Designing a nanobody against a D-alanyl-D-alanine dipeptidase

Target, D-alanyl-D-alanine dipeptidase from Nocardiopsis: MALEQAFKARQLLTYREGNTLVVNDPYLRQRVDVTCNEAWFCWPSPAGEPKFVDRHSPGDAVDQIIRQYAGIYMEDR

Starting nanobody (numbered sequentially, like the target): QVQLVESGGGSVQAGGSLRLSCAASGYTSSILLMGWFRQAPGKEREGVAALLTDANTTYYADSVKGRFTVSLDNAKNTVYLQMNSLKPEDTALYYCAANRYSSGSYTWNNVFAYWGQGTQVTVSA

Computed backbone of the complex, before any changes:
């Protein structure tokens, strides 16, 4: 819920597939699958390396995903 | 405190299989992430696999995808690494790693706080 709201505040499209929040918005180069446990939001970088942000910082997770996937074309919103 | 003890290493021919185990003891109820790393002589330590323990989500290095499987036995606080189709380049000291909650942002290269002493895997041609 907090993560979904953080994406919504940045006007990025998401939907859920089970325990995964799928970020699939035209501003990103590709779909990003975000999972969460009690500790972290976790997603693969574009190169496939897993990234972790503590679950109490959903805005930081959204900011990193935008920077990693939107590249040089993404404007700060 | 959390202690991690690896086992199951050894020597095997290329194409063979091994299963590594990592038993966690101590304050284990707070562990939310476990993983495997390896270091070959003269190389940097590299991530092999990771598992989010309560979401059961796994990640693998590209070099091992399809050959290695990480899994967890919660009742025993033990993570396993099943290694199939082993190649000489898989020869390394394999480490188990873990963490509990910590605030911040991480990659798998710096998210782990607890480490085992390692178990040797040697794959001969």
């Amino acid at each position: 819920m907090a993560l979904e709201q953080a994406f919504k505040a940045r006007q990025l499209l998401t939907y859920r597939e089970g325990n995964t929040l799928v970020v699939n918005d035209p501003y990103l180069r590709q779909r990003v699958d975000v999972t969460c446990n009690e500790a972290w939001f976790c997603w693969p970088s574009p190169a496939g390396e897993p990234k972790f942000v503590d679950r109490h910082s959903p805005g930081d997770a959204v900011d990193q995903i935008i920077r990693q996937y939107a590249g040089i074309y993404m404007e700060d919103r | 405190q959390v202690q991690l003890v690896e086992s199951g290493g050894g020597s095997v021919q290329a194409g063979g299989s091994l299963r590594l185990s990592c038993a966690a003891s101590g304050y284990t109820s707070s562990i939310l992430l476990m993983g495997w790393f390896r270091q070959a002589p003269g190389k940097e330590r590299e991530g092999v696999a990771a598992l989010l323990t309560d979401a059961n989500t796994t990640y693998y290095a590209d070099s091992v995808k399809g050959r290695f499987t990480v899994s967890l036995d919660n009742a025993k606080n033990t993570v396993y690494l099943q290694m199939n189709s082993l190649k000489p380049e898989d020869t390394a000291l394999y480490y188990c790693a873990a963490n509990r909650y910590s605030s911040g942002s991480y990659t798998w290269n710096n998210v782990f706080a607890y480490w085992g002493q390692g178990t040797q895997v040697t794959v001969s041609a």

All structures and binding outcomes here are computed predictions rather than measurements.

1. With T107S in the binder, is binding to the target tightened or loosened? Result: Greatly loosened, by the look of the prediction. In CDR3, T107 hydrogen-bonds to target E49 and rests against E49 and K51. With serine, the binder cannot be placed reliably. Serine keeps the hydroxyl, so the missing methyl group may matter for fit or loop shape. The starting design remains the reference.

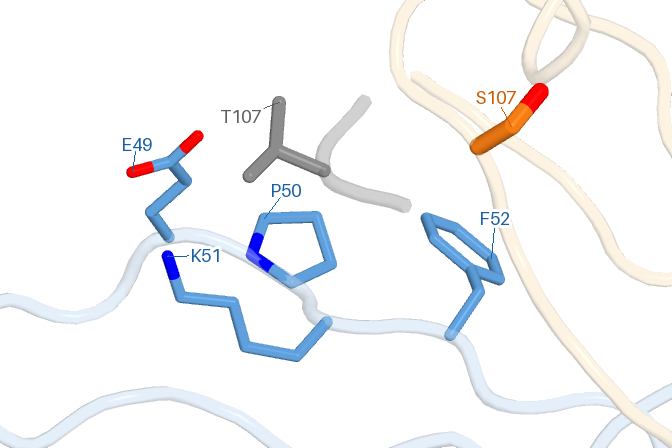
T107S overlaid on the earlier pose near target E49 and K51, with the old side chain gray, the new one orange and target residues blue. The close-ups each come from a single predicted structure, whose polar contacts are dashed; the discussion ignores those that don't recur across predictions.

2. True or false: Y59Q/S103N/G104K strengthens binding. Result: False; predicted binding gets much weaker. No dependable pose emerges. In the reference, CDR2's Y59 lies against target C42 and P50. In CDR3, S103 only grazes target D54, while G104 hydrogen-bonds to it through the backbone. Losing the aromatic ring or crowding the glycine site could be costly, but the effects cannot be separated.

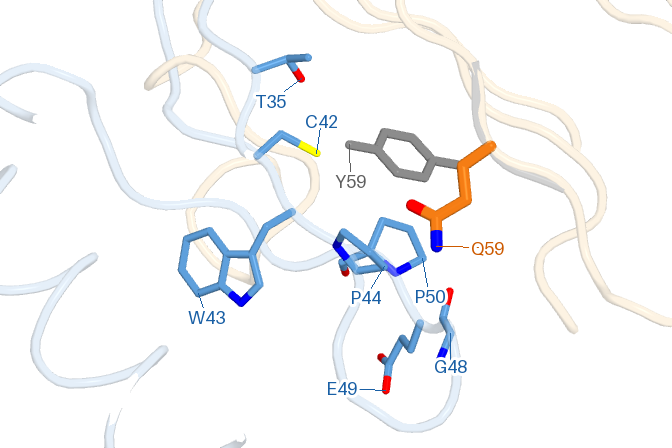
Y59Q overlaid on the earlier pose, near target T35, C42 and P50.

3. Compared with the reference, does the W108M version bind better? Result: No, predicted binding declines sharply. W108 in CDR3 covers target E49 and P50 and forms a backbone hydrogen bond with P50. The methionine variant has no convincing placement, perhaps because a flexible chain replaces a broad ring suited to lying against proline.

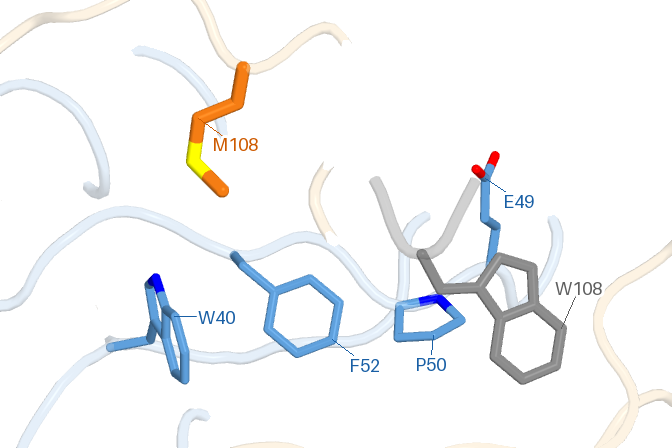
W108M overlaid on the earlier pose, near target W40, E49, P50 and F52.

4. Would L32T/S103R/V111I strengthen the binder's grip? Result: Yes, it strengthens the modelled grip. In CDR1, L32 touches target E38 and A39 and bonds to N37 through its backbone; T32 keeps the A39 contact and hydrogen-bonds to W40 instead. In CDR3, R103 turns a glancing contact with target D54 into a salt bridge, and I111 meets target W40 and F52 as valine does. Binder Y106 also gains contact with W40, while binder L52 leaves target C42. The new polar pairings plausibly help, though no edit can claim the gain alone. All three enter the reference.

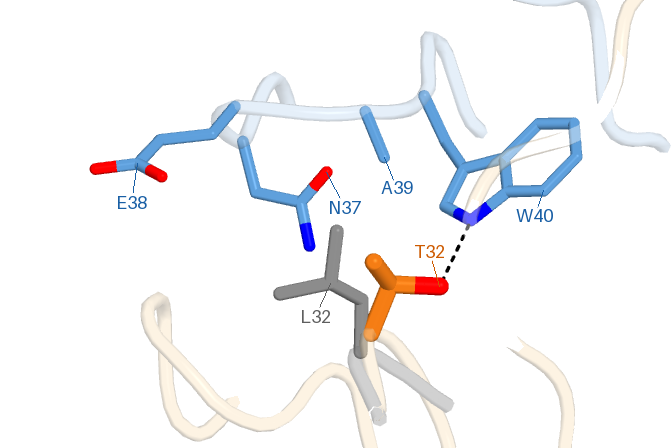
L32T beside target N37, E38, A39 and W40.

5. Is complex formation favoured or disfavoured by T57L/R103N/I111A? Result: Strongly disfavoured in the prediction. The pose becomes uncertain. The edits replace CDR2's T57, which touches target T35, remove the charge that pairs with target D54, and shrink the side chain against target W40 and F52. Any of these might contribute.

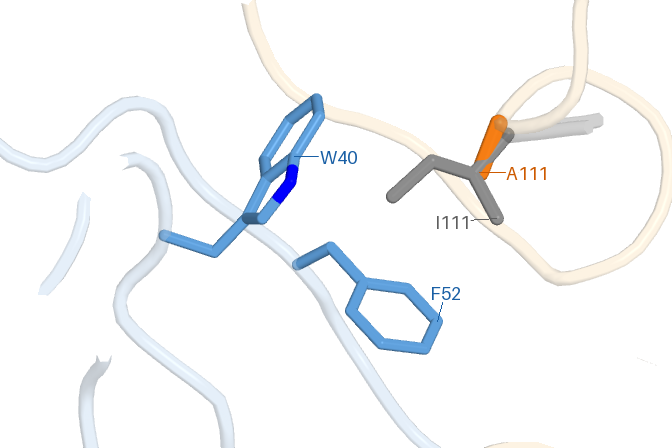
I111A beside target W40 and F52.

6. What's the binding outcome of Y101R? Result: No meaningful shift is predicted. Y101 in CDR3 touches target A39 and D54 and hydrogen-bonds to D54 and H56. Arginine keeps A39 and bonds to the backbone of target E38. Elsewhere, binder L52, R103 and N109 gain contacts with target N37, H56 and E49, respectively. Gains seem to offset losses, and the reference keeps tyrosine.

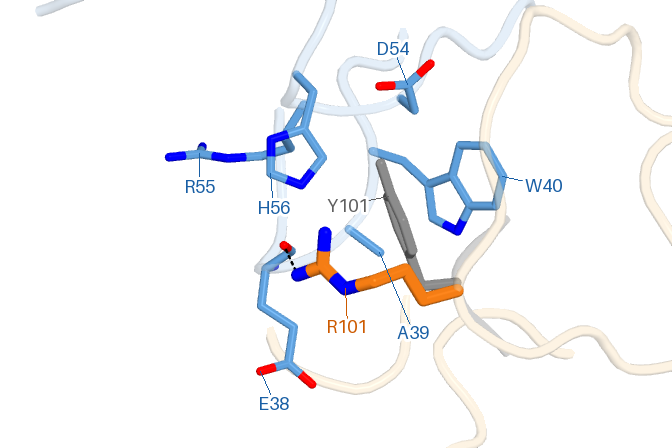
Y101R near target E38, A39, D54 and H56.

7. With R103I, is binding tightened or loosened? Result: Much loosened, as modelled. Isoleucine cannot make arginine's salt bridge to target D54, and no trustworthy pose is found. A branched, nonpolar group probably suits this acidic spot poorly.

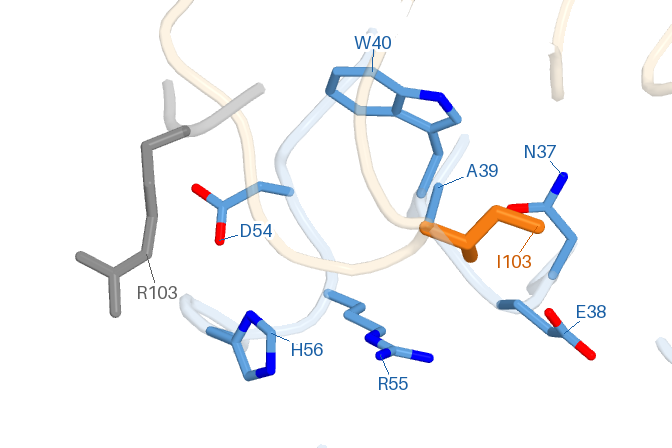
R103I overlaid on the earlier pose, near target W40, D54 and H56.

8. True or false: D54E/S105D/T107L strengthens binding. Result: False; computed binding is far weaker. The complex has no reliable arrangement. In the reference, the binder's own D54, in CDR2, hydrogen-bonds to target N37 and the E38 backbone, close to E38's negative charge. CDR3's S105 and T107 bond to target Q64 and E49, respectively. The edits lengthen one acid, add another and remove T107's hydroxyl, which may collectively suit this acidic surface badly.

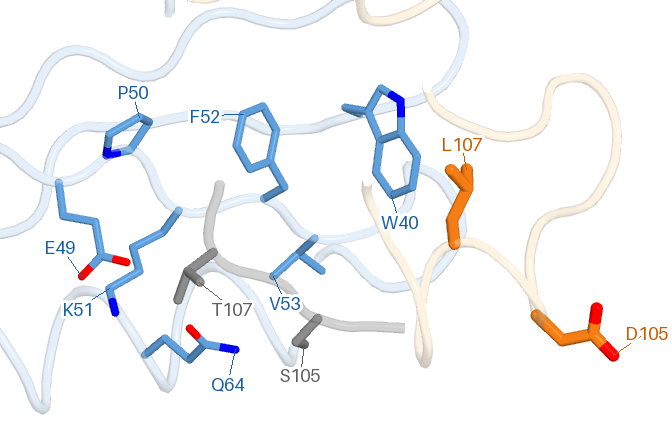
T107L and S105D overlaid on the earlier pose, near target E49, K51, V53 and Q64.

9. Against the reference, does the D54Y/Y59Q/Y101H version improve binding? Result: No, predicted binding falls steeply. The binder's position is left unresolved. A bulky ring replaces the aspartate beside target N37, the ring against target C42 and P50 is lost, and the side chain reaching target D54 and H56 is shortened. Y59Q recurs from round 2, making it a suspect, but it is never tested alone.

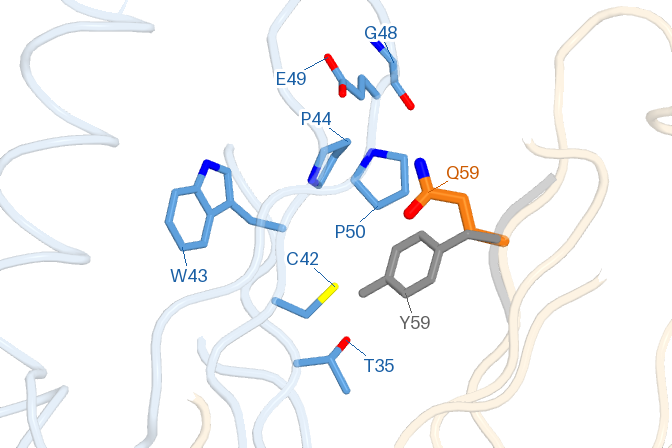
Y59Q overlaid on the earlier pose, near target C42, P44 and P50.

10. Would Y59M/S102L/T107V strengthen the grip? Result: No, it greatly weakens the predicted grip. No credible pose remains. Methionine removes the ring against target C42 and P50, leucine enlarges a CDR3 residue that only brushes target W40 and D54, and valine mimics threonine's shape without the hydroxyl that bonds to target E49. Which matters most is unclear.

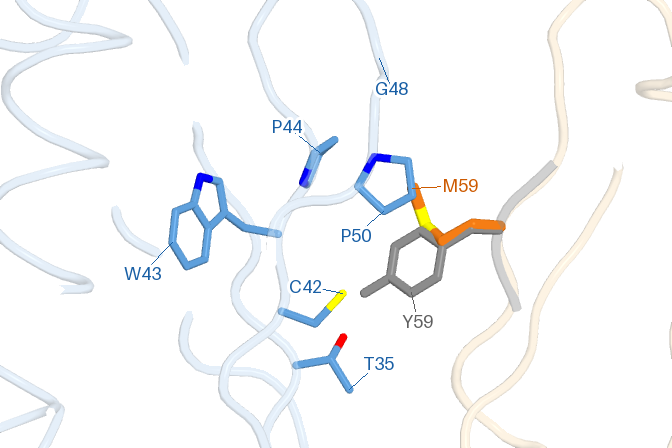
Y59M overlaid on the earlier pose, near target T35, C42 and P50.

11. Is complex formation favoured or disfavoured by R103L? Result: Heavily disfavoured, according to the prediction. Like isoleucine, leucine gives up the salt bridge to target D54 and leaves the pose in doubt. Since the starting design manages with serine, the trouble may be nonpolar bulk as well as lost charge.

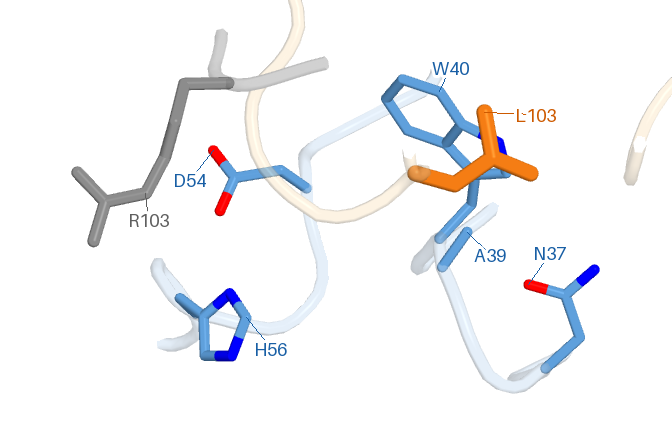
R103L overlaid on the earlier pose, near target W40, D54 and H56.

12. What's the binding outcome of L33V? Result: A predicted improvement. At this CDR1 position, both leucine and valine touch target F52. With valine, binder L52 also reaches F52, and binder A55 meets target N37. The shorter side chain may let CDR2 settle closer. V33 joins the reference.

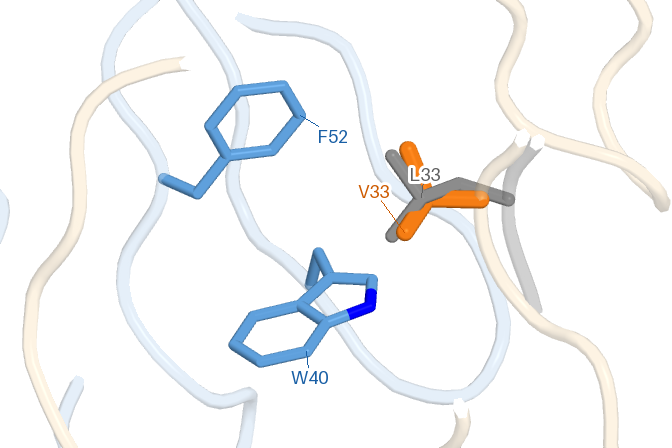
L33V beside target W40 and F52.

13. With D54G, is binding tightened or loosened? Result: Tightened, going by the prediction. Binder D54 bonds to target N37 and the E38 backbone, but also sits near E38's like charge. Glycine makes no lasting contact. Instead, the backbone of binder T53 bonds to N37 and binder L52 regains target C42, although A55's contact with N37 and W108's backbone bond to target P50 disappear. Relief of repulsion, or added loop freedom, probably outweighs the lost bonds. G54 is carried forward.

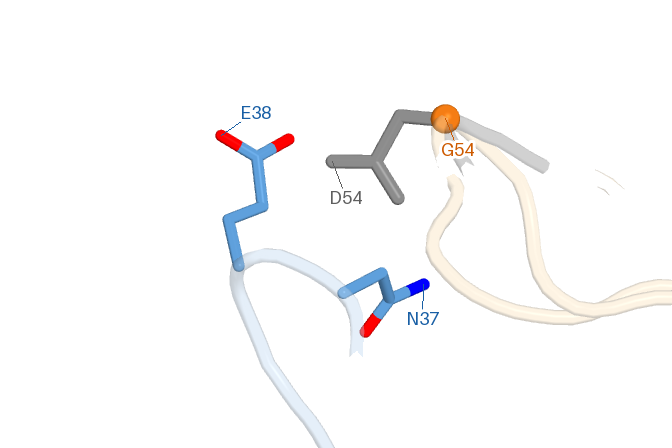
D54G beside target N37 and E38.

14. True or false: W108M strengthens binding in the updated reference. Result: False; modelled binding gets far weaker. Tryptophan lies against target E49 and P50, whereas methionine holds no persistent contact and the binder shifts. Binder Y59 loses a hydrogen bond to target T35, and binder Y101 loses its A39 contact and its bond to target D54. The ring appears to help anchor this design.

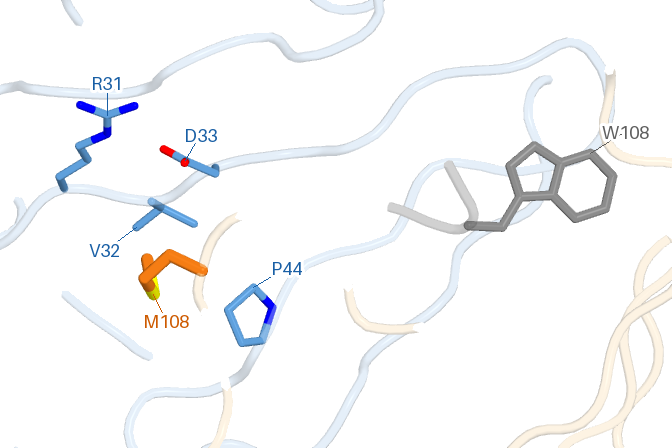
W108M with the old binder overlaid on the new pose, near target R31, V32, D33 and P44.

15. Relative to the reference, does the L52V version bind better? Result: No, predicted binding declines. L52 in CDR2 nestles among target C36, N37, W40, C42 and F52. Valine no longer reaches C36 or W40, and binder T57 and Y59 lose their contacts with target T35. Leucine's length seems needed to fill this largely hydrophobic patch, and it stays.

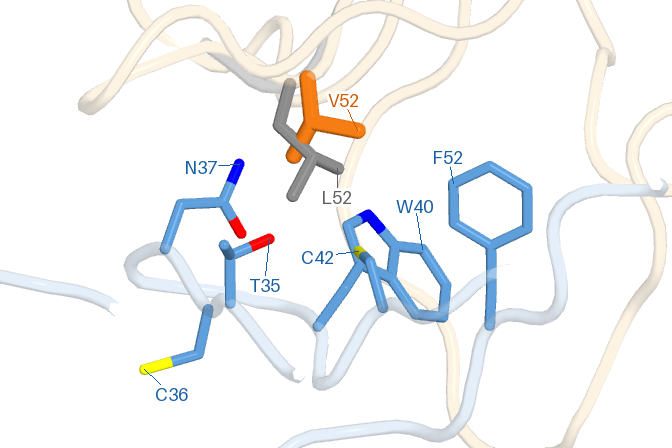
L52V among target T35, C36, N37, W40, C42 and F52.

16. Would Y101R strengthen the current reference's grip? Result: No, predicted binding stays roughly where it was. Tyrosine touches target A39, D54 and H56 and hydrogen-bonds to D54, while arginine merely skims target W40. The contacts do not explain why this costs so little. The reference is unchanged.

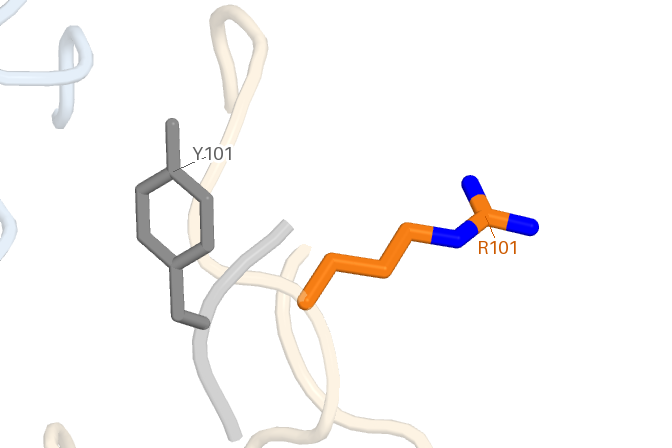
Y101R with the old binder overlaid on the new pose, where no target residue is close enough to be drawn.

17. Is complex formation favoured or disfavoured by Y101R/S102G/W108M? Result: Neither; predicted formation is essentially unaffected. R101 gives up tyrosine's contacts, and G102, like serine, only brushes target W40 and D54. M108 loses target E49 but touches P50 and bonds to its backbone. Binder T32 gains contact with target E38, binder R103 bonds to target H56, and binder T57 replaces Y59 in bonding to target T35. Glycine might let CDR3 accommodate methionine, but no variant isolates that effect. These edits are not kept.

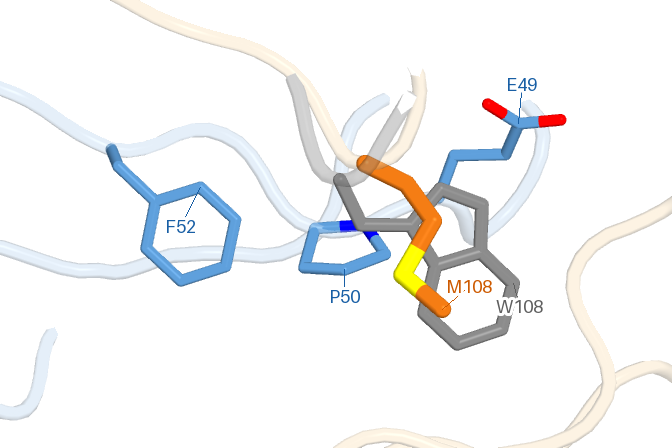
W108M beside target E49, P50 and F52.

The best design is the reference from round 13, carrying L32T/L33V/D54G/S103R/V111I. It has a confidently modelled interface and is predicted to bind far better than the start.

Final sequence: QVQLVESGGGSVQAGGSLRLSCAASGYTSSITVMGWFRQAPGKEREGVAALLTGANTTYYADSVKGRFTVSLDNAKNTVYLQMNSLKPEDTALYYCAANRYSRGSYTWNNIFAYWGQGTQVTVSA

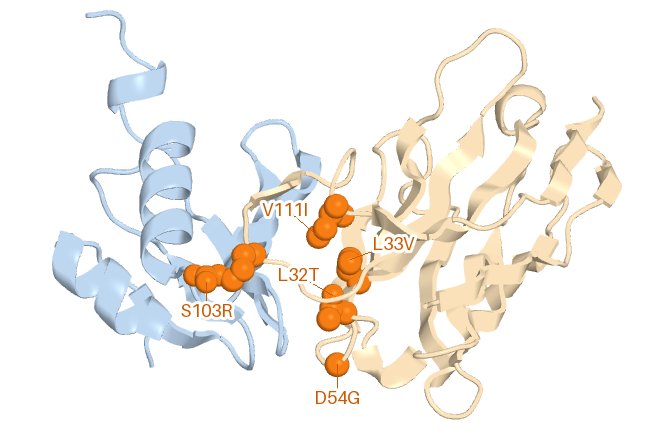
The whole final complex, with the target pale blue, the binder pale orange and side chains that differ from the start as orange spheres.

What does this target want from a binder? The predictions favour hydrophobic cover for the strand surface around target W40, C42 and F52, supplied by leucine at binder position 52, the smaller valine at 33 and isoleucine at 111. Around target P50 they favour the rings of binder Y59 and W108, although Y59 is only changed alongside other residues and methionine can replace W108 in one combination.

At the polar edges, they favour binder R103 opposite target D54, T107 beside target E49 and K51, and glycine at binder 54 near target E38. The best model also uses hydrogen bonds from binder T32 to target W40, from binder S105 to target Q64, and from the backbones of binder G104 and Y106 to target D54 and F52, respectively. Binder position 101 accepts tyrosine or arginine.

The predictions argue against an acid facing target E38, nonpolar bulk at binder 103, and shortening binder L52 or T107. Even conservative edits can sharply weaken this modelled interface.